Target, parafibromin from Neoptera (possibly a single domain): SFLLYFLGLKNAPLNKRVISQNIHKRTSRTPIIIIPAATTSLITMINVKDILQDLKFVSNEEKKKEGFTRDNEVLIQRKKSNMTVPYRVIDNPQKLTQQDWSRVVAVFVMGPAWQFKGWPWDGNPVEIFSKICAFHLRFNEMKLDNNVGKWSVTLLNLSQTKRHLDRAVLMTFWETLDKYMLKNKPDLRF

Starting design, a 64-residue minibinder: MKEFTPEIFLAMTEAQQEAVHDINMAVLNEDPDALERAVREGRQYFTDEELAIIAEYFEREYFA

The predicted pose of the binder on its target:
């Protein structure tokens, strides 16, 4: 298996072009949320629906025990008064086109700057966060990452001893995102 | 390192974590050229055996 990765097609720059030739013609107005593809993230493709759609923190380990596995994207159906609004969640932004990036409305930040390697705006966190609503999910009992403390990021602070407050904390994500999108993304359906 | 775990990742320097992240993304993207580059750069910090362990961890995470 690992050997297969070494035997890849070295002379296949066209493989990237084949990917870009994907005729999806994605002109969708569905907002995109990016979460980390990381080994230690509290929010993952496995539990993101529980966290953002159901407003309930369920650990990645608990979801794995229930037999859930990762998908390449997850569709969050956000329920509003009399309508449901879809949001597309991904953890691999490398394949996003420039047009796709205009639909990215939220990012979850881990802390280390290498998370933004290869992103638009030369990976500069200040530029990224001026264009995209940034969030950091953490437990209050853990030490706050130094970068996160310096950046313009909305903290979603859960407490391991006050789990009855999780829903209100997670609702802050949506309240903050709605205000941002109303002001900055009038073209997107939300 | 005989195994790769989230605890081991957290103990790494940022430079080591970046090298691991490059392997992570190369595996996730199923991009052999990116994986070759990530492994080559990762040799600054890890043996070939350790790099294989890291890549196999992500393969299991995404495709097992």
């Amino acid at each position: 298996s690992f050997l297969l990765y070494f035997l890849g097609l070295k002379n296949a720059p066209l493989n990237k072009r084949v990917i870009s030739q994907n005729i999806h013609k994605r002109t969708s107005r569905t907002p995109i949320i990016i979460i980390p593809a990381a080994t230690t993230s509290l929010i993952t493709m496995i539990n993101v629906k529980d966290i953002l759609q159901d407003l309930k923190f369920v650990s990645n380990e608990e979801k794995k025990k229930e037999g859930f596995t990762r998908d390449n994207e997850v569709l969050i159906q956000r329920k509003k008064s009399n309508m449901t609004v879809p949001y597309r969640v991904i953890d691999n932004p490398q394949k996003l086109t420039q047009q796709d990036w205009s639909r990215v409305v939220a990012v979850f930040v881990m802390g280390p700057a290498w998370q933004f390697k290869g992103w638009p705006w030369d990976g500069n966190p200040v530029e990224i966060f001026s264009k995209i609503c940034a969030f950091h999910l953490r437990f209050n009992e853990m030490k706050l990452d130094n970068n996160v403390g310096k950046w313009s990021v909305t903290l979603l602070n859960l407490s391991q001893t006050k789990r009855h407050l999780d829903r209100a904390v997670l609702m802050t994500f949506w309240e903050t995102l709605d205000k941002y999108m109303l002001k900055n993304k009038p073209d997107l359906r939300f | 390192m005989k195994e790769f775990t989230p605890e081991i990742f957290l103990a790494m320097t940022e430079a080591q974590q970046e090298a691991v992240h490059d392997i992570n993304m190369a595996v996730l993207n199923e991009d052999p050229d990116a994986l070759e580059r990530a492994v080559r750069e990762g040799r600054q910090y890890f043996t070939d055996e350790e790099l294989a362990i890291i890549a196999e961890y992500f393969e299991r995470e995404y495709f097992a």

The site combines helices and loops. The binder's first two helices meet target Thr40, Trp114 and Lys117, with helix 2 also reaching Asn92 and Gln94. Helices 3 and 4 lie against target Phe2, Phe6, Thr39, Lys64 and Arg70. All structures and binding outcomes here are predictions, with no experimental measurements behind them.

Substitutions always refer to the binder, and each round is compared with the baseline, the best design so far.

## Round 1: helices 1 and 2

What does Phe9Gln + Gln17Lys + His21Phe do to the starting design?

Result: Predicted affinity is higher, and this becomes the baseline. Gln9 gives up phenylalanine's contact with target Trp114 but stays against Thr40 and adds a hydrogen bond to Thr39. Lys17 still rests on Trp114, without glutamine's hydrogen bond. Phe21 keeps histidine's contact with Trp114 and also reaches Gln115. A less polar ring plausibly suits the tryptophan, though no substitution can be credited separately.

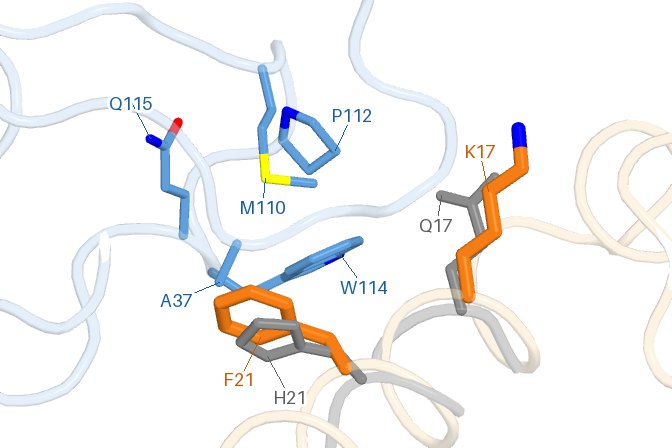
His21Phe and Gln17Lys near target Met110, Trp114 and Gln115, with old side chains gray, new ones orange and target residues blue. The close-ups each come from a single predicted structure, whose polar contacts are dashed; the text follows the consensus of the predictions, so the two can differ.

## Round 2: position 62

What follows from Tyr62Phe, which removes a hydroxyl in helix 4?

Result: The variant is predicted to bind more tightly and is carried forward. The ring stays against target Arg70. Both Tyr62 and binder Asn24 lose hydrogen bonds to the target's Ala37 backbone, while binder Met25 gains contact with Ala37. Those bonds may have barely repaid the cost of stripping water from polar groups.

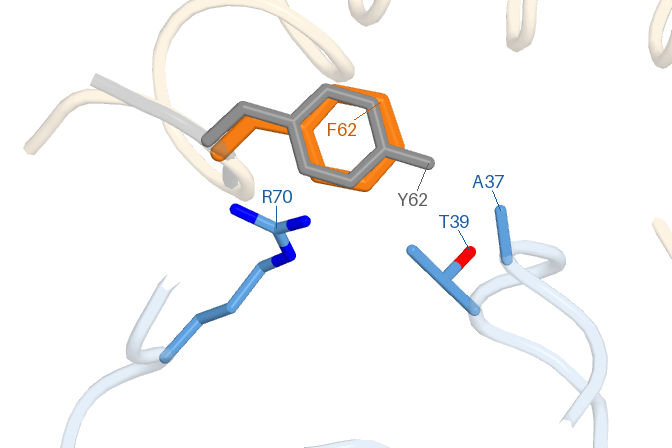
Tyr62Phe with target Ala37, Thr39 and Arg70.

## Round 3: all four helices

How does Pro6Ile + Asn29Gly + Gln44Lys + Glu59His fare?

Result: Predicted affinity rises, making this the new baseline. Ile6 settles against target Thr39 and Thr40, where proline had little contact. Gly29 exchanges asparagine's hydrogen bonds to target Asn92 and Gln94 for a backbone bond to Lys95. His59 meets target Phe6, whereas glutamate only grazed Leu9, and position 44 remains out of contact.

Binder Met25 trades target Ala37 for a backbone hydrogen bond to Gln94, and binder Leu28 reaches Asp91. Glycine may let helix 2 approach more closely, but the gain belongs to the whole set.

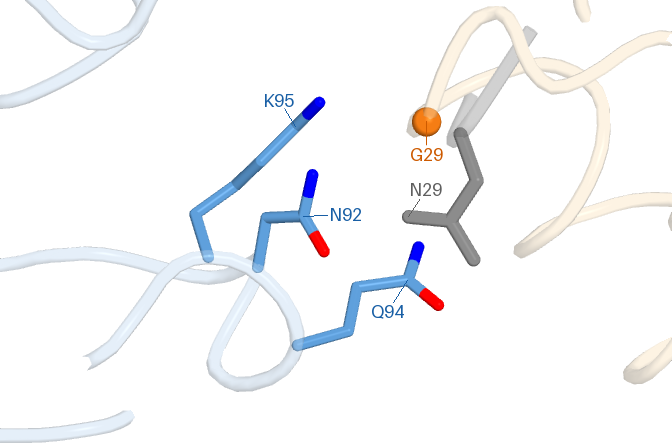
Asn29Gly beside target Asn92, Gln94 and Lys95.

## Round 4: position 55

Does Ala55Ser, in helix 4, make a difference?

Result: Predicted affinity is essentially unchanged, so the baseline stays. Alanine's methyl group lies against target Phe6, while the more polar serine finds no lasting partner. The binder repositions, and its Ala52 leaves target Phe2. These small nonpolar contacts appear dispensable.

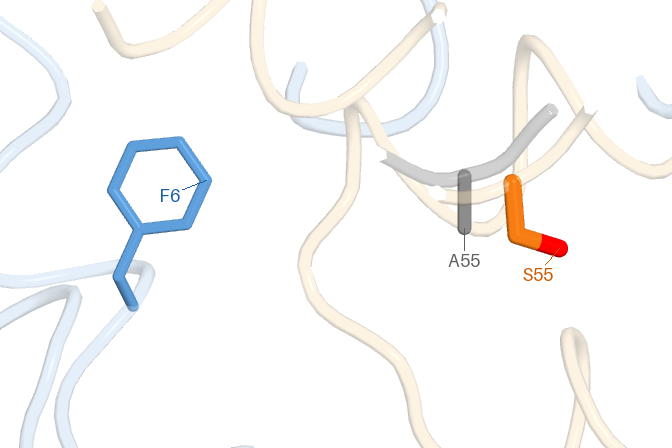
Ala55Ser next to target Phe6.

## Round 5: position 61

What happens when Glu61Asp shortens an acidic side chain in helix 4?

Result: Predicted affinity falls sharply, and the substitution is dropped. Glu61 lies along target Thr39 and forms a salt bridge with Lys64. Aspartate keeps the charge but is one methylene shorter, perhaps too short to do both jobs. The variant has no reliable modelled placement, so this remains an inference.

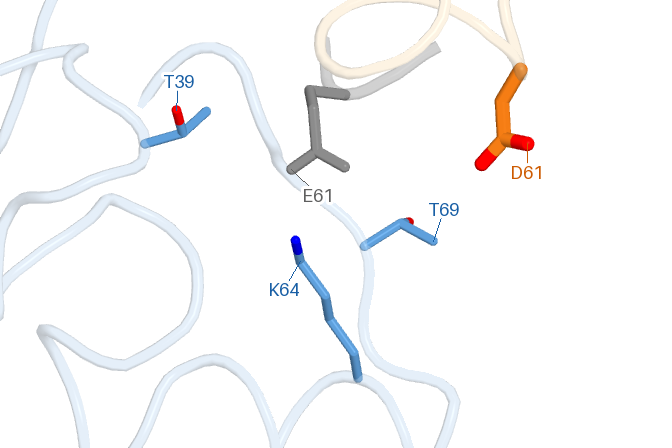
Glu61Asp laid onto the baseline pose, with target Thr39, Lys64 and Thr69.

## Round 6: position 43

What is the effect of Arg43Asn in helix 3?

Result: The predicted effect is neutral, and the baseline is retained. Arginine only brushes target Leu3, and asparagine makes no consistent contact. Binder Ala55 also loses target Phe6. The long, positive side chain seems to contribute little at this edge.

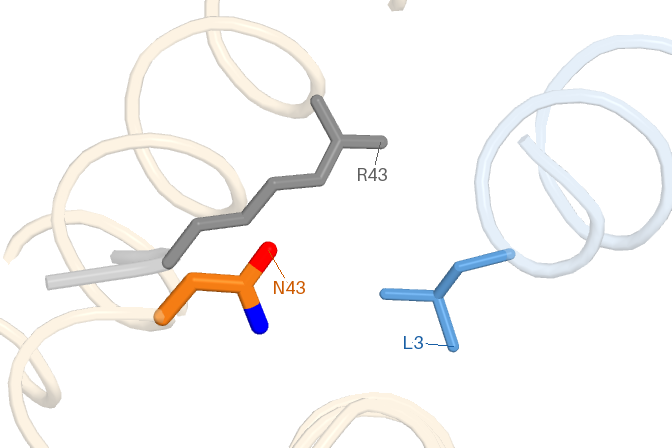
Arg43Asn near target Leu3.

## Round 7: position 57

How does the design respond to Tyr57Glu in helix 4?

Result: It is predicted to bind far more weakly and is set aside. Tyrosine both rests against target Thr39 and hydrogen bonds to it; glutamate does neither. As the binder moves, its Ile6, Leu10 and Leu28 lose target Thr39, Thr40 and Asp91 respectively, although its Met25 gains Asn92. The ring probably helps seat the binder around the threonine loop.

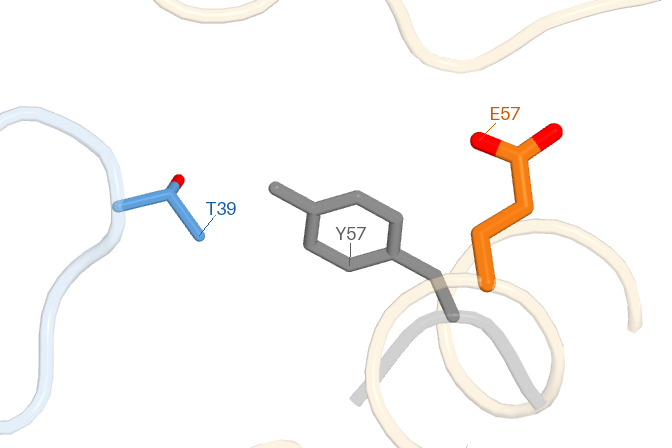
Tyr57Glu beside target Thr39.

## Round 8: position 21

What comes of Phe21Glu in helix 2?

Result: The predicted effect is strongly negative, so Phe21 stays. In the baseline its ring nestles against target Met110 and Trp114. Glutamate would put a charge against these largely nonpolar side chains, a likely mismatch, though the variant cannot be placed with confidence.

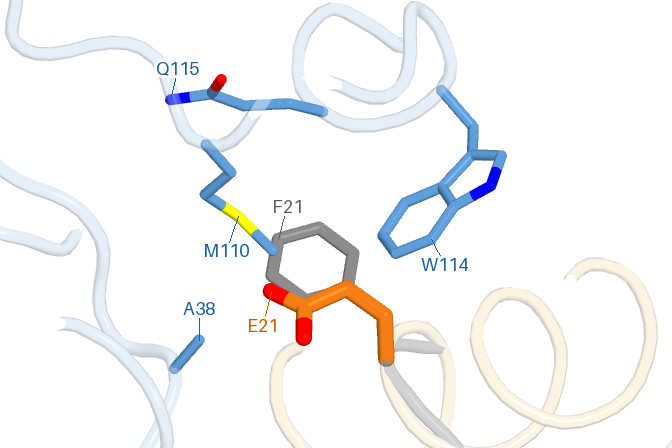
Phe21Glu superimposed on the baseline pose, with target Met110, Trp114 and Gln115.

## Round 9: helices 1, 2 and 4

What does Ile8Gln + Lys17Gln + Phe21His + Glu56Arg bring?

Result: Predicted affinity is much lower, and the set is discarded. Positions 17 and 21 regain their starting residues: Gln17 now only skims target Trp114, and His21 keeps Trp114 but lacks phenylalanine's contact with Met110. Position 8 stays out of contact, and Arg56 loses glutamate's faint contact with target Phe6.

In the altered pose, binder Ile6 leaves target Thr39 and Thr40, and binder Met25 loses its bond to Gln94. This fits a preference for Lys17 and Phe21 without isolating either.

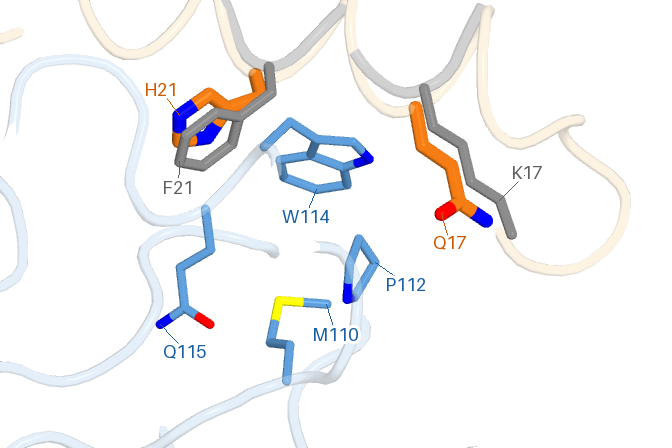
Phe21His and Lys17Gln with target Met110, Pro112, Trp114 and Gln115.

## Round 10: positions 29, 30 and 61

Where does Gly29Pro + Glu30Gly + Glu61Arg lead?

Result: Predicted affinity drops steeply, and the baseline stands. No trustworthy pose emerges, so the old contacts are the only guide. Proline could distort the backbone that bonds to target Lys95. Glycine removes an acid near target Lys16 and Arg17, and Arg61 puts a positive charge where glutamate paired with target Lys64. Any of these could contribute.

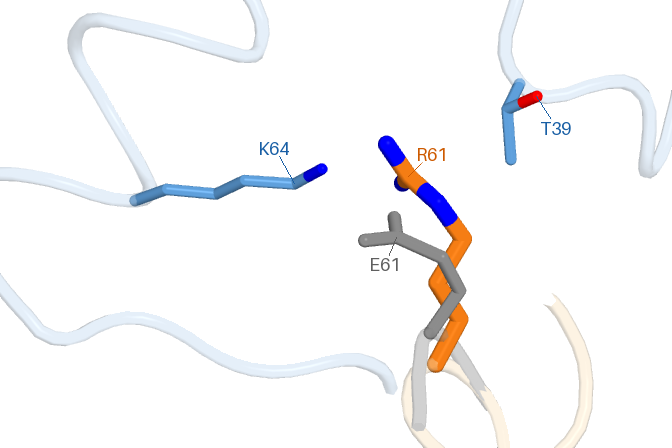
Glu61Arg overlaid on the baseline pose, with target Thr39 and Lys64.

## Round 11: helices 2, 3 and 4

How does Glu18Ala + Pro32Ala + Glu36Lys + Phe58Tyr compare?

Result: Predicted affinity holds about level, and none is adopted. Ala18 keeps contact with target Trp114 but loses the salt bridge to Lys117. Ala32 gives up proline's contact with target Lys10 and only grazes Leu7 and Asn11. Binder Lys36 and Leu35 gain target Leu7, while Tyr58 meets Thr39 as phenylalanine does. Either the salt bridge matters little or the new contacts offset its loss.

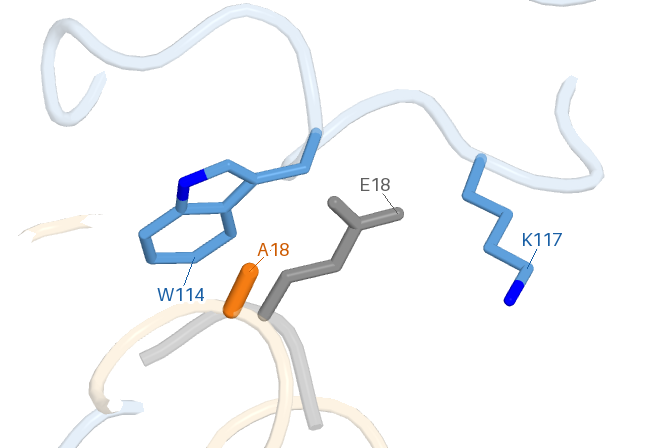
Glu18Ala with target Trp114 and Lys117.

## Round 12: position 55

What does the branched side chain of Ala55Val do?

Result: The variant is predicted to bind about as tightly, leaving the baseline in place. Despite its extra bulk, valine does not keep alanine's contact with target Phe6. The binder resettles, losing its Gly29 bond to target Lys95 and its Ala52 contact with Phe2. As with serine, position 55 looks tolerant.

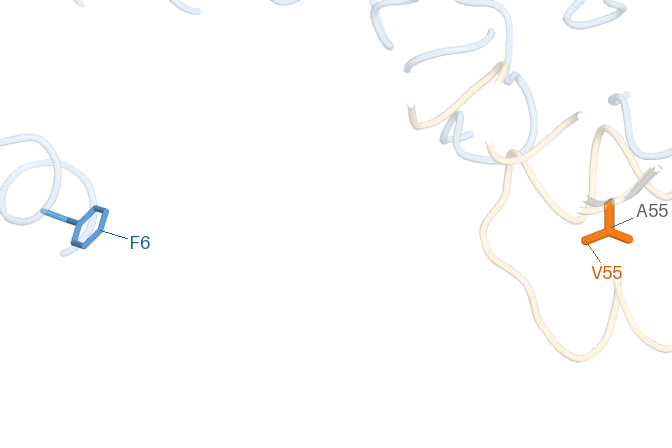
Ala55Val near target Phe6.

## Round 13: helices 3 and 4

Does Glu36Gln + Asp48Asn + Phe58Tyr alter the prediction?

Result: There is no appreciable change in predicted affinity, and the baseline remains. Positions 36 and 48 have no persistent target contact as either acids or amides. Tyr58 preserves the ring contact with target Thr39, and its hydroxyl brings no evident benefit.

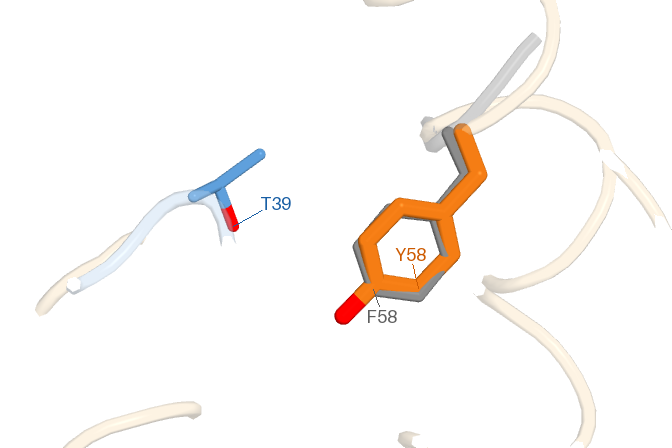
Phe58Tyr beside target Thr39.

## Round 14: helices 1, 2 and 4

What results from Ile6Pro + Asn24Gln + Ala52Glu + Ala55Val?

Result: Predicted affinity is lower, so the set is not kept. Pro6 loses isoleucine's contacts with target Thr39 and Thr40, while Glu52 and Val55 lose target Phe2 and Phe6. In the changed pose, Gln24 meets target Ala37 more fully than asparagine did, and binder Phe21 gains Gln115. Ala55Val alone is neutral and already costs the Phe2 contact, which makes losing Ile6 a plausible but unproven cause.

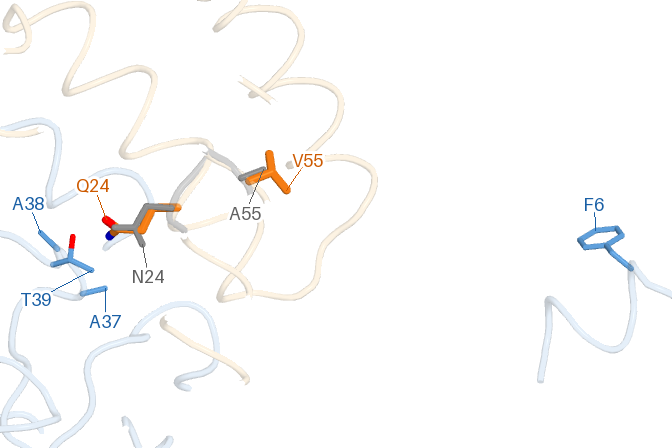
Asn24Gln and Ala55Val with target Phe6, Ala37, Ala38 and Thr39.

## Round 15: positions 25, 32 and 48

What is the outcome of Met25Tyr + Pro32Tyr + Asp48Gln?

Result: This design is predicted to bind more weakly and is passed over. Tyr25 retains the backbone bond to target Gln94 and adds contact with Pro93 and Gln94. Binder Phe21 gains target Gln115, and Gln48 newly brushes Leu3. However, Tyr32 loses proline's contact with target Lys10, and binder Gly29 and Ala55 lose Lys95 and Phe6. Each loss also occurs in a neutral round, so the contacts do not clearly explain the decline.

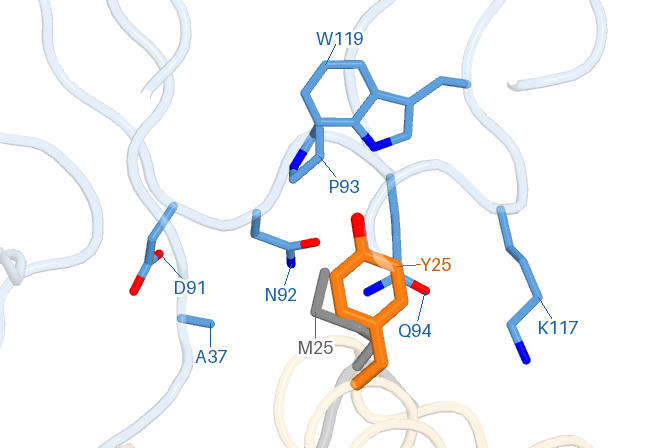
Met25Tyr with target Asn92, Pro93 and Gln94.

## Round 16: positions 14, 30, 56 and 58

How does Glu14Asn + Glu30Asp + Glu56Val + Phe58Tyr perform?

Result: The predicted effect is heavily negative, and the baseline is kept. The variant's placement is too uncertain to interpret. The replaced glutamates make only glancing target contacts: Glu14 with Pro112 and Trp114, Glu30 with Lys16 and Arg17, and Glu56 with Phe6. Tyr58 is tolerated in other combinations, so suspicion falls on the glutamate substitutions, though such light contacts hardly explain the loss.

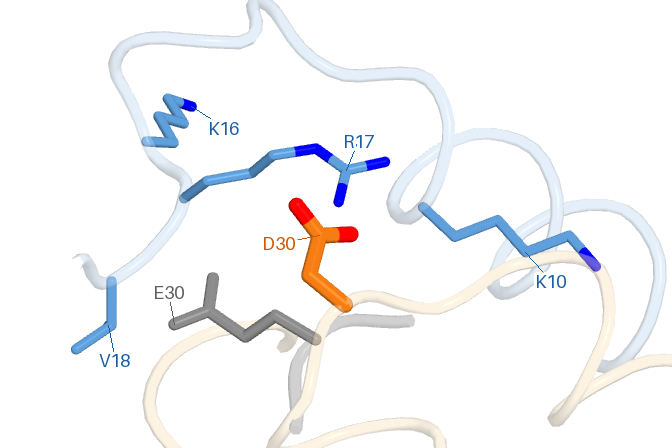
Glu30Asp laid onto the baseline pose, near target Lys10, Lys16 and Arg17.

## Round 17: positions 25, 30 and 43

What happens with Met25Arg + Glu30Asp + Arg43Lys?

Result: Predicted affinity falls a long way, and the set is rejected. Again no dependable pose is found. Met25 bonds to target Gln94 through its backbone, and arginine might bring an unwelcome charge near target Lys117. Asp30 has less reach toward target Lys16 and Arg17. Position 43, which only grazes target Leu3, tolerates asparagine and seems a less likely cause. Every variant replacing Glu30 has much lower predicted affinity, but none changes it alone.

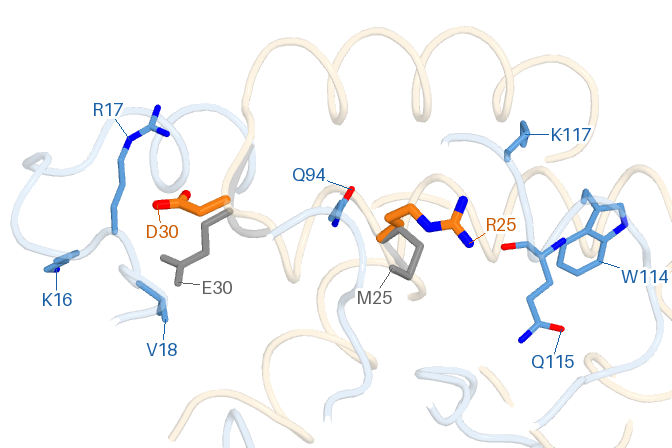
Met25Arg and Glu30Asp overlaid on the baseline pose, with target Lys16, Arg17, Gln94 and Lys117.

## The final design

The best design is the baseline from round 3: MKEFTIEIQLAMTEAQKEAVFDINMAVLGEDPDALERAVREGRKYFTDEELAIIAEYFHREFFA

It carries Pro6Ile + Phe9Gln + Gln17Lys + His21Phe + Asn29Gly + Gln44Lys + Glu59His + Tyr62Phe. Its predicted affinity is far higher than the starting design's, and its interface is modelled with confidence.

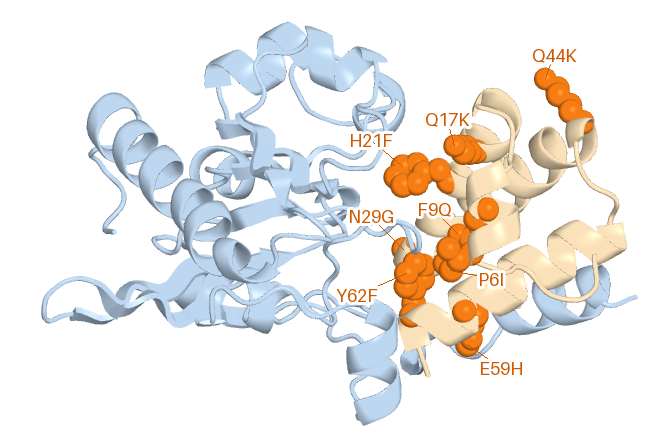
The whole final complex, with the target pale blue, the binder pale orange and side chains that differ from the start as orange spheres.

## What this target wants

The predictions favor close contact around target Thr39 and Thr40. The clearest preferences are binder Tyr57, offering a ring and a hydrogen bond, and Glu61, an acid long enough to reach target Lys64. Binder Ile6, Gln9, Leu10 and an aromatic residue at 58 complete this patch.

They also favor a nonpolar ring at binder position 21, against target Met110 and Trp114, and phenylalanine over tyrosine at 62, against Arg70. Binder Lys17 by target Trp114, Gly29 by Lys95 and His59 by Phe6 are supported only in combination. Binder positions 43 and 55 tolerate the single substitutions tried, without predicted gain.

The predictions argue against glutamate at binder positions 21 or 57 and against shortening Glu61. Less directly, they counsel caution over reversing the charge at 61, replacing Glu30, placing proline at 6 or 29, or putting tyrosine or arginine at 25.